# Mutating a minibinder against a bacterial response regulator

The target is a response regulator transcription factor from an Anaerolineales bacterium, possibly just one domain of it: MSLPANKILIVFDEPMIAQLYDLILRNQGFETVVADLAAEPDIEWWLNDIDLVVFEKNMYFPKHALTSDHLFSRAKGSISSIVLVNKADDPTPFDSGLQHRGLRKPVAPDRLKAVVQDIFANA

The starting design is a 68-residue minibinder: MSNYKDFNYKKLDGMSAEERLLLLSEVNVKYPFSESRKEEAIVLFSDLFKAFGLEDKIESFKKVIENQ

Co-folded model of the target and the binder:
Amino acid sequence: MSLPANKILIVFDEPMIAQLYDLILRNQGFETVVADLAAEPDIEWWLNDIDLVVFEKNMYFPKHALTSDHLFSRAKGSISSIVLVNKADDPTPFDSGLQHRGLRKPVAPDRLKAVVQDIFANA
Amino acid sequence: MSNYKDFNYKKLDGMSAEERLLLLSEVNVKYPFSESRKEEAIVLFSDLFKAFGLEDKIESFKKVIENQ
Repeated sequence: MSLPANKILIVFDEPMIAQLYDLILRNQGFETVVADLAAEPDIEWWLNDIDLVVFEKNMYFPKHALTSDHLFSRAKGSISSIVLVNKADDPTPFDSGLQHRGLRKPVAPDRLKAVVQDIFANA
Repeated sequence: MSNYKDFNYKKLDGMSAEERLLLLSEVNVKYPFSESRKEEAIVLFSDLFKAFGLEDKIESFKKVIENQ
């Protein structure tokens, strides 16, 4: 059974990691797109028609002046999110309720799937 | 700027999921993860290798990452 047309945007300042999460989520049956700021530098363009953004705390894209705070502020209120954080870090302020969740790395893929499913079930 | 940020990920266009996984594992040899990313990478690659029936690659892949 395919999921409803709920689309996930994957945004990481490390492209290899973005590709791995893309493969994980696609293998779990989710529809995903990986942001490519070299191809399209406007984050608003990437956020169009997106239901969930998966990103990382403390990201910085120097050529595009995009940070995790900036991305979250643009998504907040209309797009759900999952922020991944380093083990010793705190997901605050990005972990704010059911639609904005924080996960500590390393994230078990089954855990990621469960959180995505929970978000989409309560959309 | 890390060397892995210079890899042309458009090469993935048109590849199957398994082909993408194998290519990304090869890219990691040329463009090693930073120390802080290694544990995360091992978890993600291991899960993907299991999902595609490539469990026999997991231990050798862990050795590659750990020795970088």

The site centers on a target helix bearing hydrophobic Pro15, Met16, Ile17, Leu20, Tyr21, Leu23 and Ile24, alongside polar Gln19 and Asn27. Nearby lie the target's acidic Asp13, Glu14 and Glu56, and a stretch carrying Lys105, Pro106 and Pro109. The binder meets this surface with its first two helices and adjoining loops.

Every structure and outcome here is computed, with no experimental check. Each mutant is made from the best design so far and compared with it, and all mutations are in the binder.

## Helix 2 and the N-terminal loop

Q: What does Tyr9Glu + Arg37Trp + Glu40Ile do?

A: The mutant is predicted to bind far worse, with no reliable placement on the target. Loop residue Tyr9 lay against target Pro15, Met16 and Gln19. On helix 2, Arg37 formed salt bridges with target Asp13, Glu14 and Glu56, while Glu40 paired with target Lys105 and hydrogen-bonded to Tyr21. Hydrophobic replacements cannot make those salt bridges, though no single mutation can be blamed.

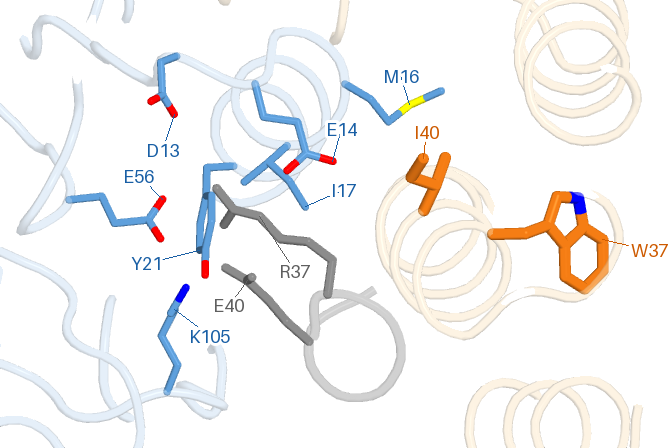
Glu40Ile and Arg37Trp laid onto the earlier pose near target Asp13, Glu14, Glu56 and Lys105, with old side chains gray, new ones orange and target residues blue. The close-ups each come from a single predicted structure, whose polar contacts are dashed; the text counts only contacts that most of the models share.

Q: What about Val43Ile?

A: Predicted binding is about the same. Either side chain on helix 2 rests against target Pro106, so the extra carbon seems to add little.

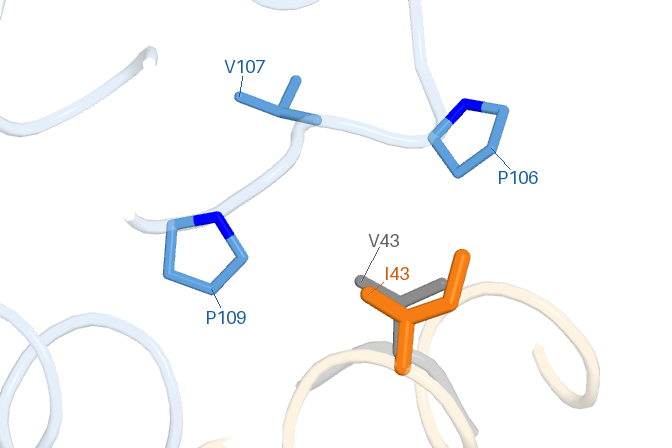
Val43Ile beside target Pro106, Val107 and Pro109.

## Helix 1 and the N-terminal loop

Q: How does Leu24Gly fare?

A: It is predicted to bind worse. From helix 1, Leu24 covered target Met16 and Gln19, whereas glycine only grazes Met16. A new salt bridge from binder Arg20 to target Asp22 apparently cannot make up for the lost packing.

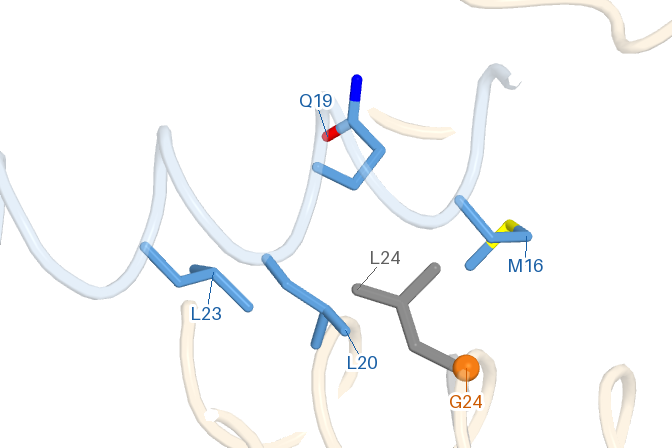
Leu24Gly with target Met16, Gln19, Leu20 and Leu23.

Q: And Lys5Leu?

A: The prediction hardly moves. Lys5 leaned on target Pro15 and leucine only brushes it, suggesting that this loop contact matters little.

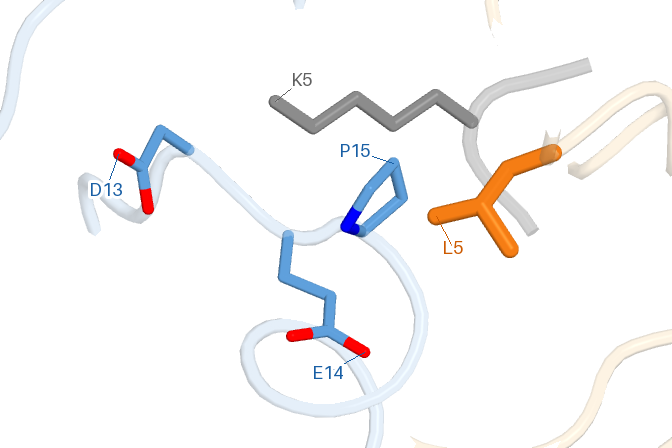
Lys5Leu near target Asp13, Glu14 and Pro15.

## Along helices 1 and 2

Q: What happens with Glu40Asp?

A: The mutant is expected to bind about as well. The shorter acid gives up packing on target Ile17 and Tyr21, loses the Tyr21 hydrogen bond and sits near the like-charged Glu56. It keeps the salt bridge to target Lys105, which may be this position's main contribution.

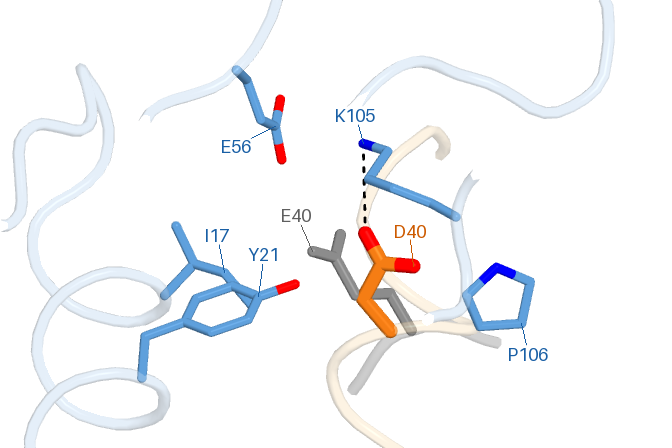
Glu40Asp among target Ile17, Tyr21, Glu56 and Lys105.

Q: What does Leu48Phe do?

A: Predicted binding is far worse. Leu48, on helix 2, sat against target Leu23 and Ile24. Phenylalanine keeps both and reaches Pro109, while binder Asp47 loses target Ile24. The contacts alone do not explain so large a drop, though a rigid ring may fit poorly here.

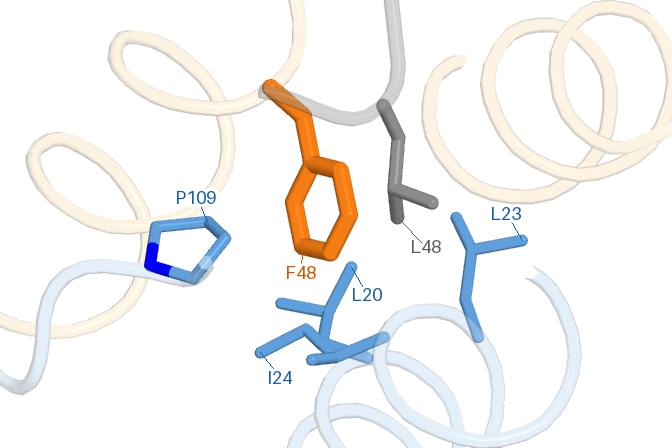
Leu48Phe with target Leu20, Leu23, Ile24 and Pro109.

Q: How about Ala17Gly?

A: This mutant is predicted to bind better and becomes the best design so far. Both residues, on helix 1, only skim target Leu23, but other contacts shift. Binder Leu21 gains target Leu23, Leu44 gains target Ile17, and Leu48 gains target Leu20, while binder Glu39 and Asp47 lose some packing. Removing the methyl group may let the hydrophobic faces settle together.

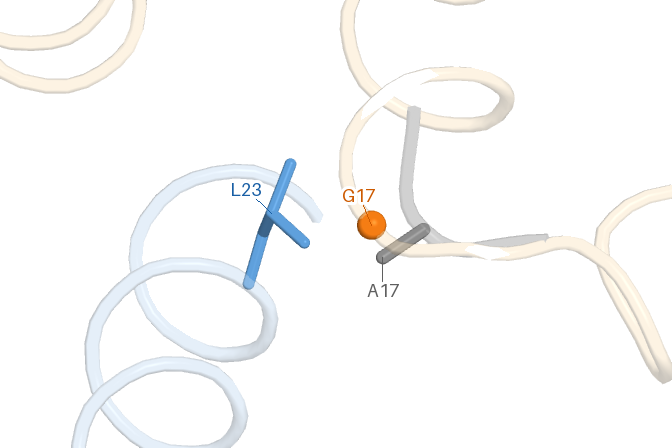
Ala17Gly next to target Leu23.

Q: What comes of Leu21Ile + Arg37Glu + Leu44Glu?

A: It is predicted to bind far worse, and no convincing pose emerges. Leu21 touched target Leu23, Arg37 paired with target Asp13 and Glu56, and Leu44 lay on target Ile17, Leu20 and Tyr21. In that pose, one new glutamate would face acids and the other a greasy surface. Either could hurt.

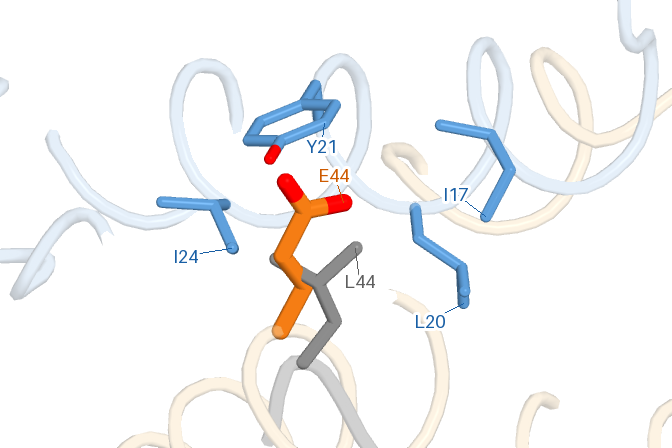
Leu44Glu laid onto the earlier pose by target Ile17, Leu20, Tyr21 and Ile24.

Q: And Leu48Tyr?

A: Modelled binding falls sharply. Leucine reached target Leu20, Leu23 and Ile24, but tyrosine misses Ile24, and binder Arg37 slips off target Ile17. Together with the phenylalanine result, this suggests the spot suits a branched aliphatic side chain more than a ring.

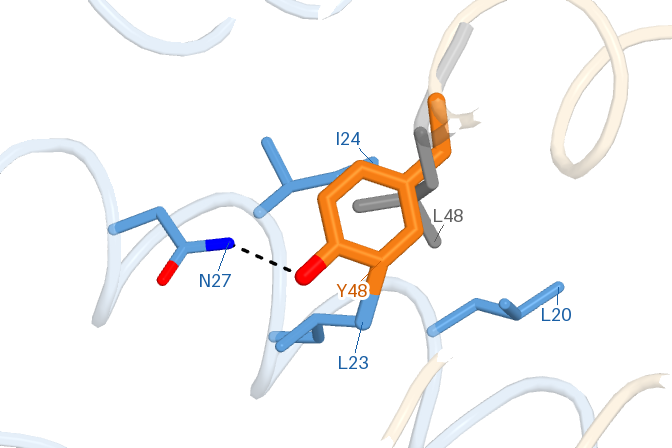
Leu48Tyr with target Leu20, Leu23, Ile24 and Asn27.

## The loops and the acidic patch

Q: What does Asn3Gln do?

A: Predicted binding is essentially unchanged. Neither amide in the N-terminal loop holds a lasting contact with the target.

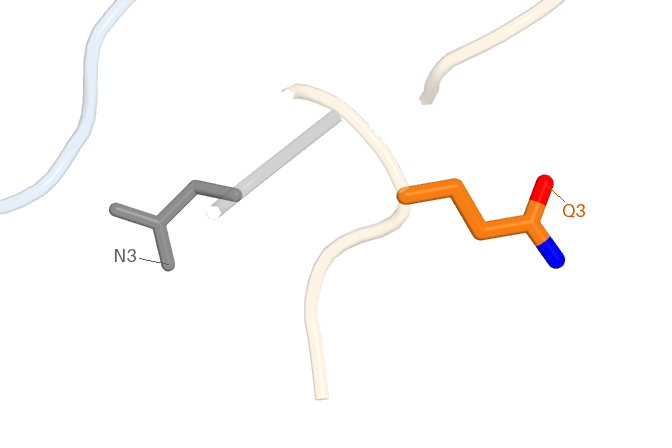
Asn3Gln, with the old binder laid onto the new pose and no target residue close enough to draw.

Q: How does Arg37Glu fare alone?

A: It is predicted to bind far worse, without a dependable pose. Arginine bridged to target Asp13 and Glu56 and lay along Glu14 and Ile17. Reversing its charge probably turns attraction into repulsion, even with target Lys105 nearby. This mutation is enough to account for the drop in the earlier triple mutant containing it, so the effect of Leu44Glu remains unknown.

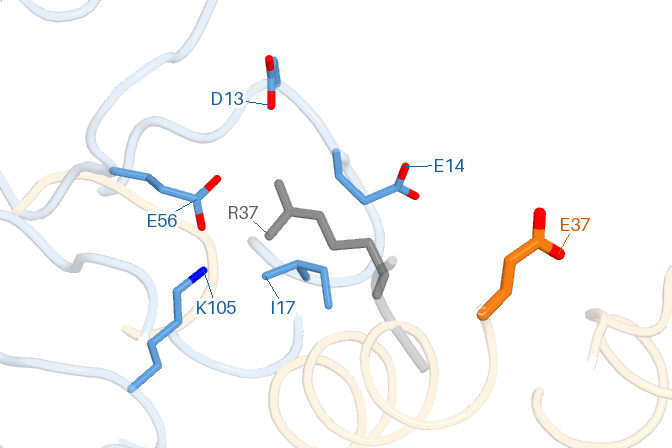
Arg37Glu laid onto the earlier pose near target Asp13, Glu14, Ile17, Glu56 and Lys105.

Q: What about Tyr9Asn + Arg20Tyr + Leu48Trp?

A: Binding is predicted to be much worse, and the complex has no clear arrangement. Tyr9 covered target Pro15, Met16 and Gln19, Arg20 rested on target Leu23, and Leu48 met target Leu20, Leu23 and Ile24. Another ring at 48 is a plausible cause, but the mutations cannot be separated.

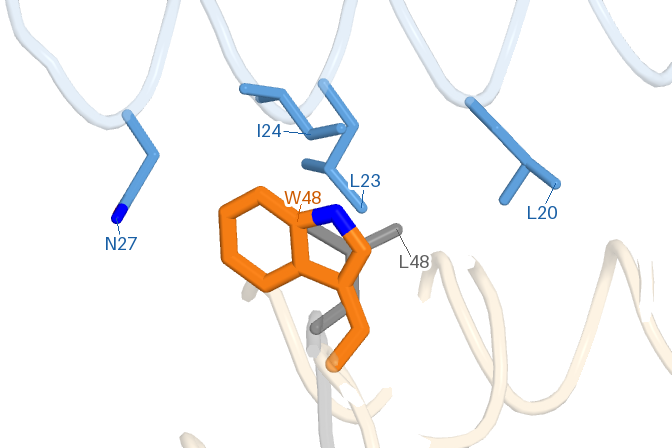
Leu48Trp with target Leu20, Leu23, Ile24 and Asn27.

Q: And Phe33Leu?

A: Predicted binding improves, making this the best design so far. In the loop before helix 2, Phe33 touched target Met16 and Ile17, while leucine touches Glu14 and Met16. Binder Phe45 now reaches target Met16 too, though Val43 leaves target Pro106. The smaller side chain may allow a closer fit around the methionine.

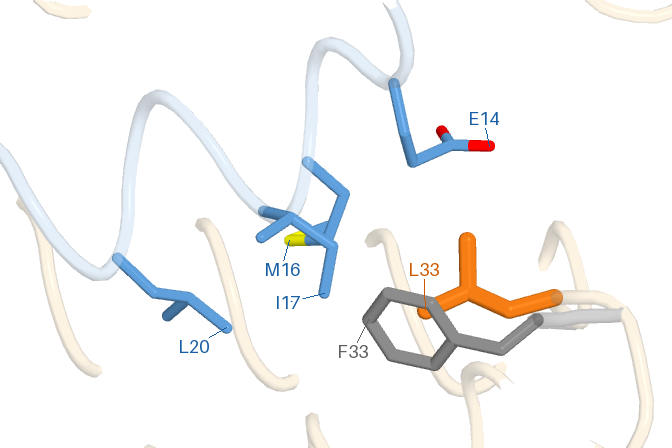
Phe33Leu with target Glu14, Met16, Ile17 and Leu20.

## Helix 1 over the target's Met16

Q: What does Leu24Ser do?

A: The mutant is predicted to bind far worse. Serine hydrogen-bonds to target Gln19 but gives up leucine's packing on Met16 and Gln19. Binder Leu21 and Leu33 also lose their hold on target Leu23 and Met16, respectively. A polar contact seems a poor substitute for hydrophobic cover here.

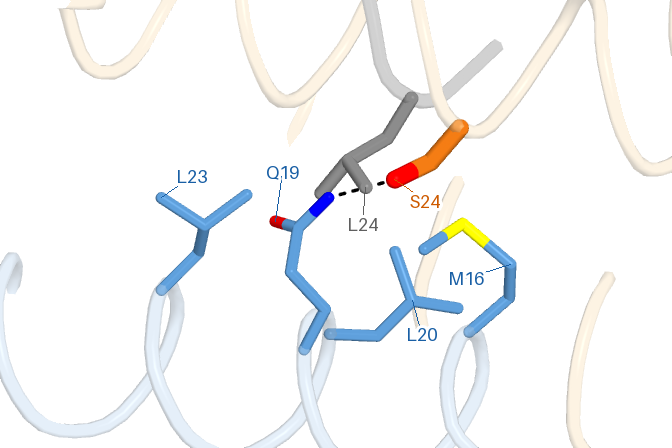
Leu24Ser with target Met16, Gln19, Leu20 and Leu23.

Q: How about Leu24Phe?

A: Here too, predicted binding is far worse. The ring keeps target Met16 and Gln19 and adds Leu20 and Leu23. However, binder Leu44, Phe45 and Leu48 lose target Ile17, Met16 and Leu20, respectively, so its bulk may displace helix 2. With glycine and serine apparently too small, leucine looks well matched to the space.

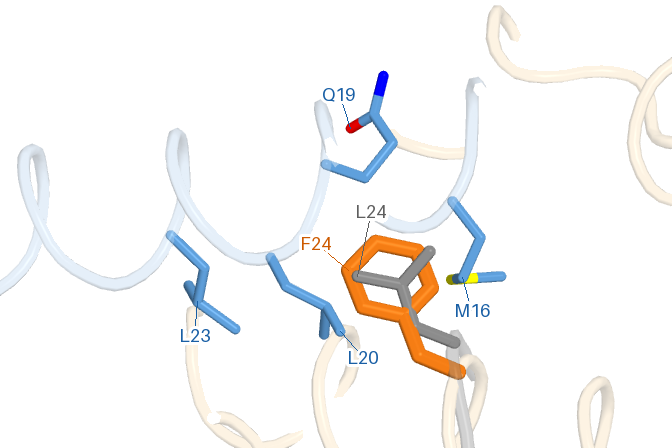
Leu24Phe with target Met16, Gln19, Leu20 and Leu23.

## Helix 2, the N-terminal loop and helix 3

Q: What happens with Arg37Gly + Glu40Arg + Phe45Leu?

A: It is predicted to bind far worse and finds no trustworthy pose. Glycine cannot make Arg37's salt bridges, arginine at 40 would face the positive target Lys105, and Phe45 had covered target Met16 and Leu20. Disrupted charge pairing is a likely cause, though each mutation's share is unknown.

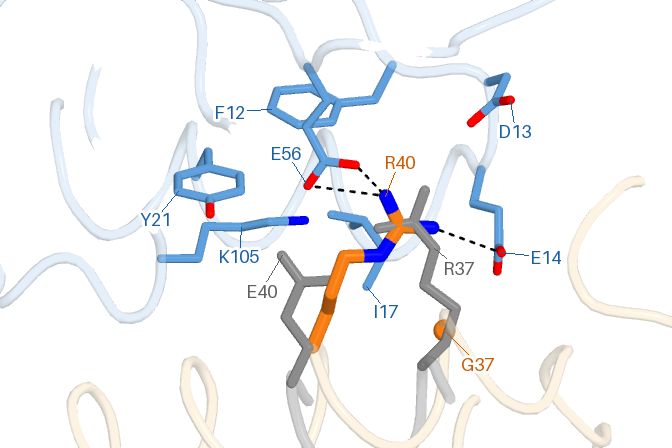
Glu40Arg and Arg37Gly near target Asp13, Glu14, Glu56 and Lys105.

Q: What does Tyr4Thr + Phe61Leu + Lys62Arg do?

A: The combination is predicted to bind better and becomes the best design so far. Tyr4 no longer had a stable target contact, whereas threonine hydrogen-bonds to target Glu14 and lies against Met16. Binder Lys5 also gains packing on target Glu14. Positions 61 and 62, on helix 3, make no lasting target contact before or after. The loop may be better anchored, but no mutant isolates Thr4.

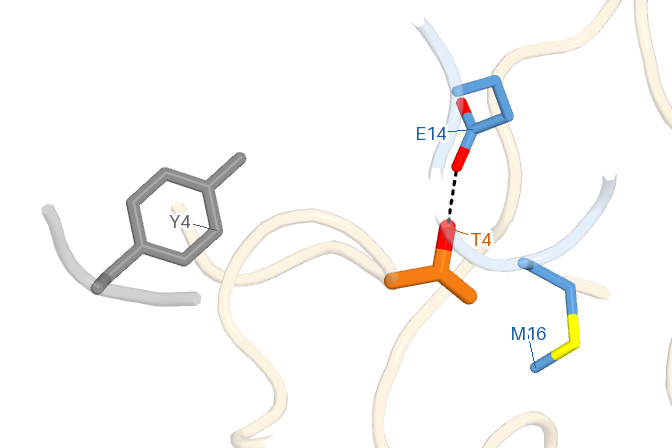
Tyr4Thr by target Glu14 and Met16, with the old binder laid onto the new pose.

Q: And Phe52Leu?

A: The computed result is much the same. On helix 2, Phe52 rested on target Asn27 and leucine scarcely reaches it, so this edge contact appears dispensable.

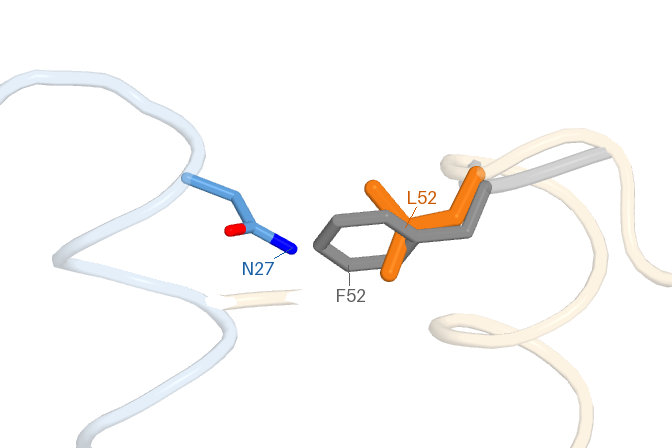
Phe52Leu beside target Asn27.

Q: How does Ala41Leu fare?

A: Predicted binding is far worse. Ala41, on helix 2, only grazed target Ile17 and Leu20. Leucine presses on Ile17, but binder Leu33, Arg37 and Leu44 lose packing on target Met16, Glu14 and Ile17, respectively. The larger side chain probably crowds its neighbors off the surface.

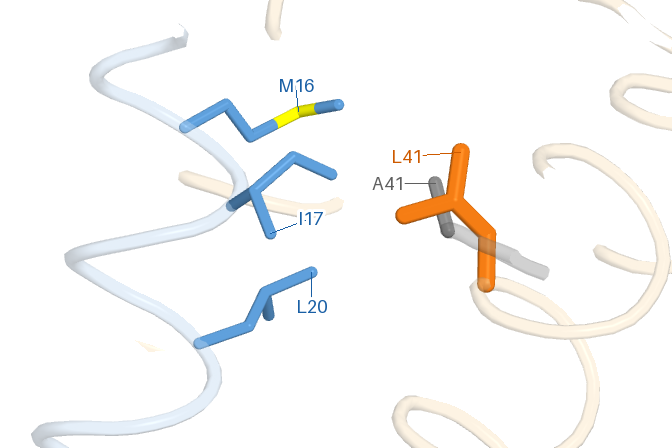
Ala41Leu with target Met16, Ile17 and Leu20.

## What this target wants

The best design overall carries Tyr4Thr + Ala17Gly + Phe33Leu + Phe61Leu + Lys62Arg. It has a confidently modelled interface and is predicted to bind far better than the starting design.

Its sequence is: MSNTKDFNYKKLDGMSGEERLLLLSEVNVKYPLSESRKEEAIVLFSDLFKAFGLEDKIESLRKVIENQ

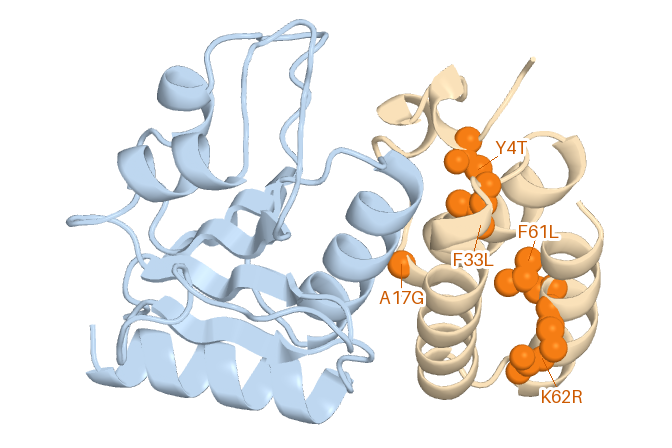
The whole final complex, with the target pale blue, the binder pale orange and side chains that differ from the start as orange spheres.

The predictions favor a closely fitted hydrophobic face over the target's Met16, Ile17, Leu20, Leu23 and Ile24. On the binder, that means leucine at 24, 33 and 48, with small residues at 17 and 41. Binder Tyr9, Leu21, Leu44 and Phe45 complete the face, though none was tested alone.

Beside it, the predictions favor binder Arg37 facing target Asp13 and Glu56, and an acid of either length at 40 facing target Lys105. Binder Thr4 offers a hydrogen bond to target Glu14, with its own benefit unproven. Binder positions 3, 5, 43 and 52 tolerate the substitutions tried.

The changes to avoid, by these predictions, are a negative charge at 37, aromatic rings at 24 or 48, a small or polar residue at 24, and bulk at 41. A larger side chain can touch more of this target and still be predicted to bind worse, often while its neighbors lose their own contacts.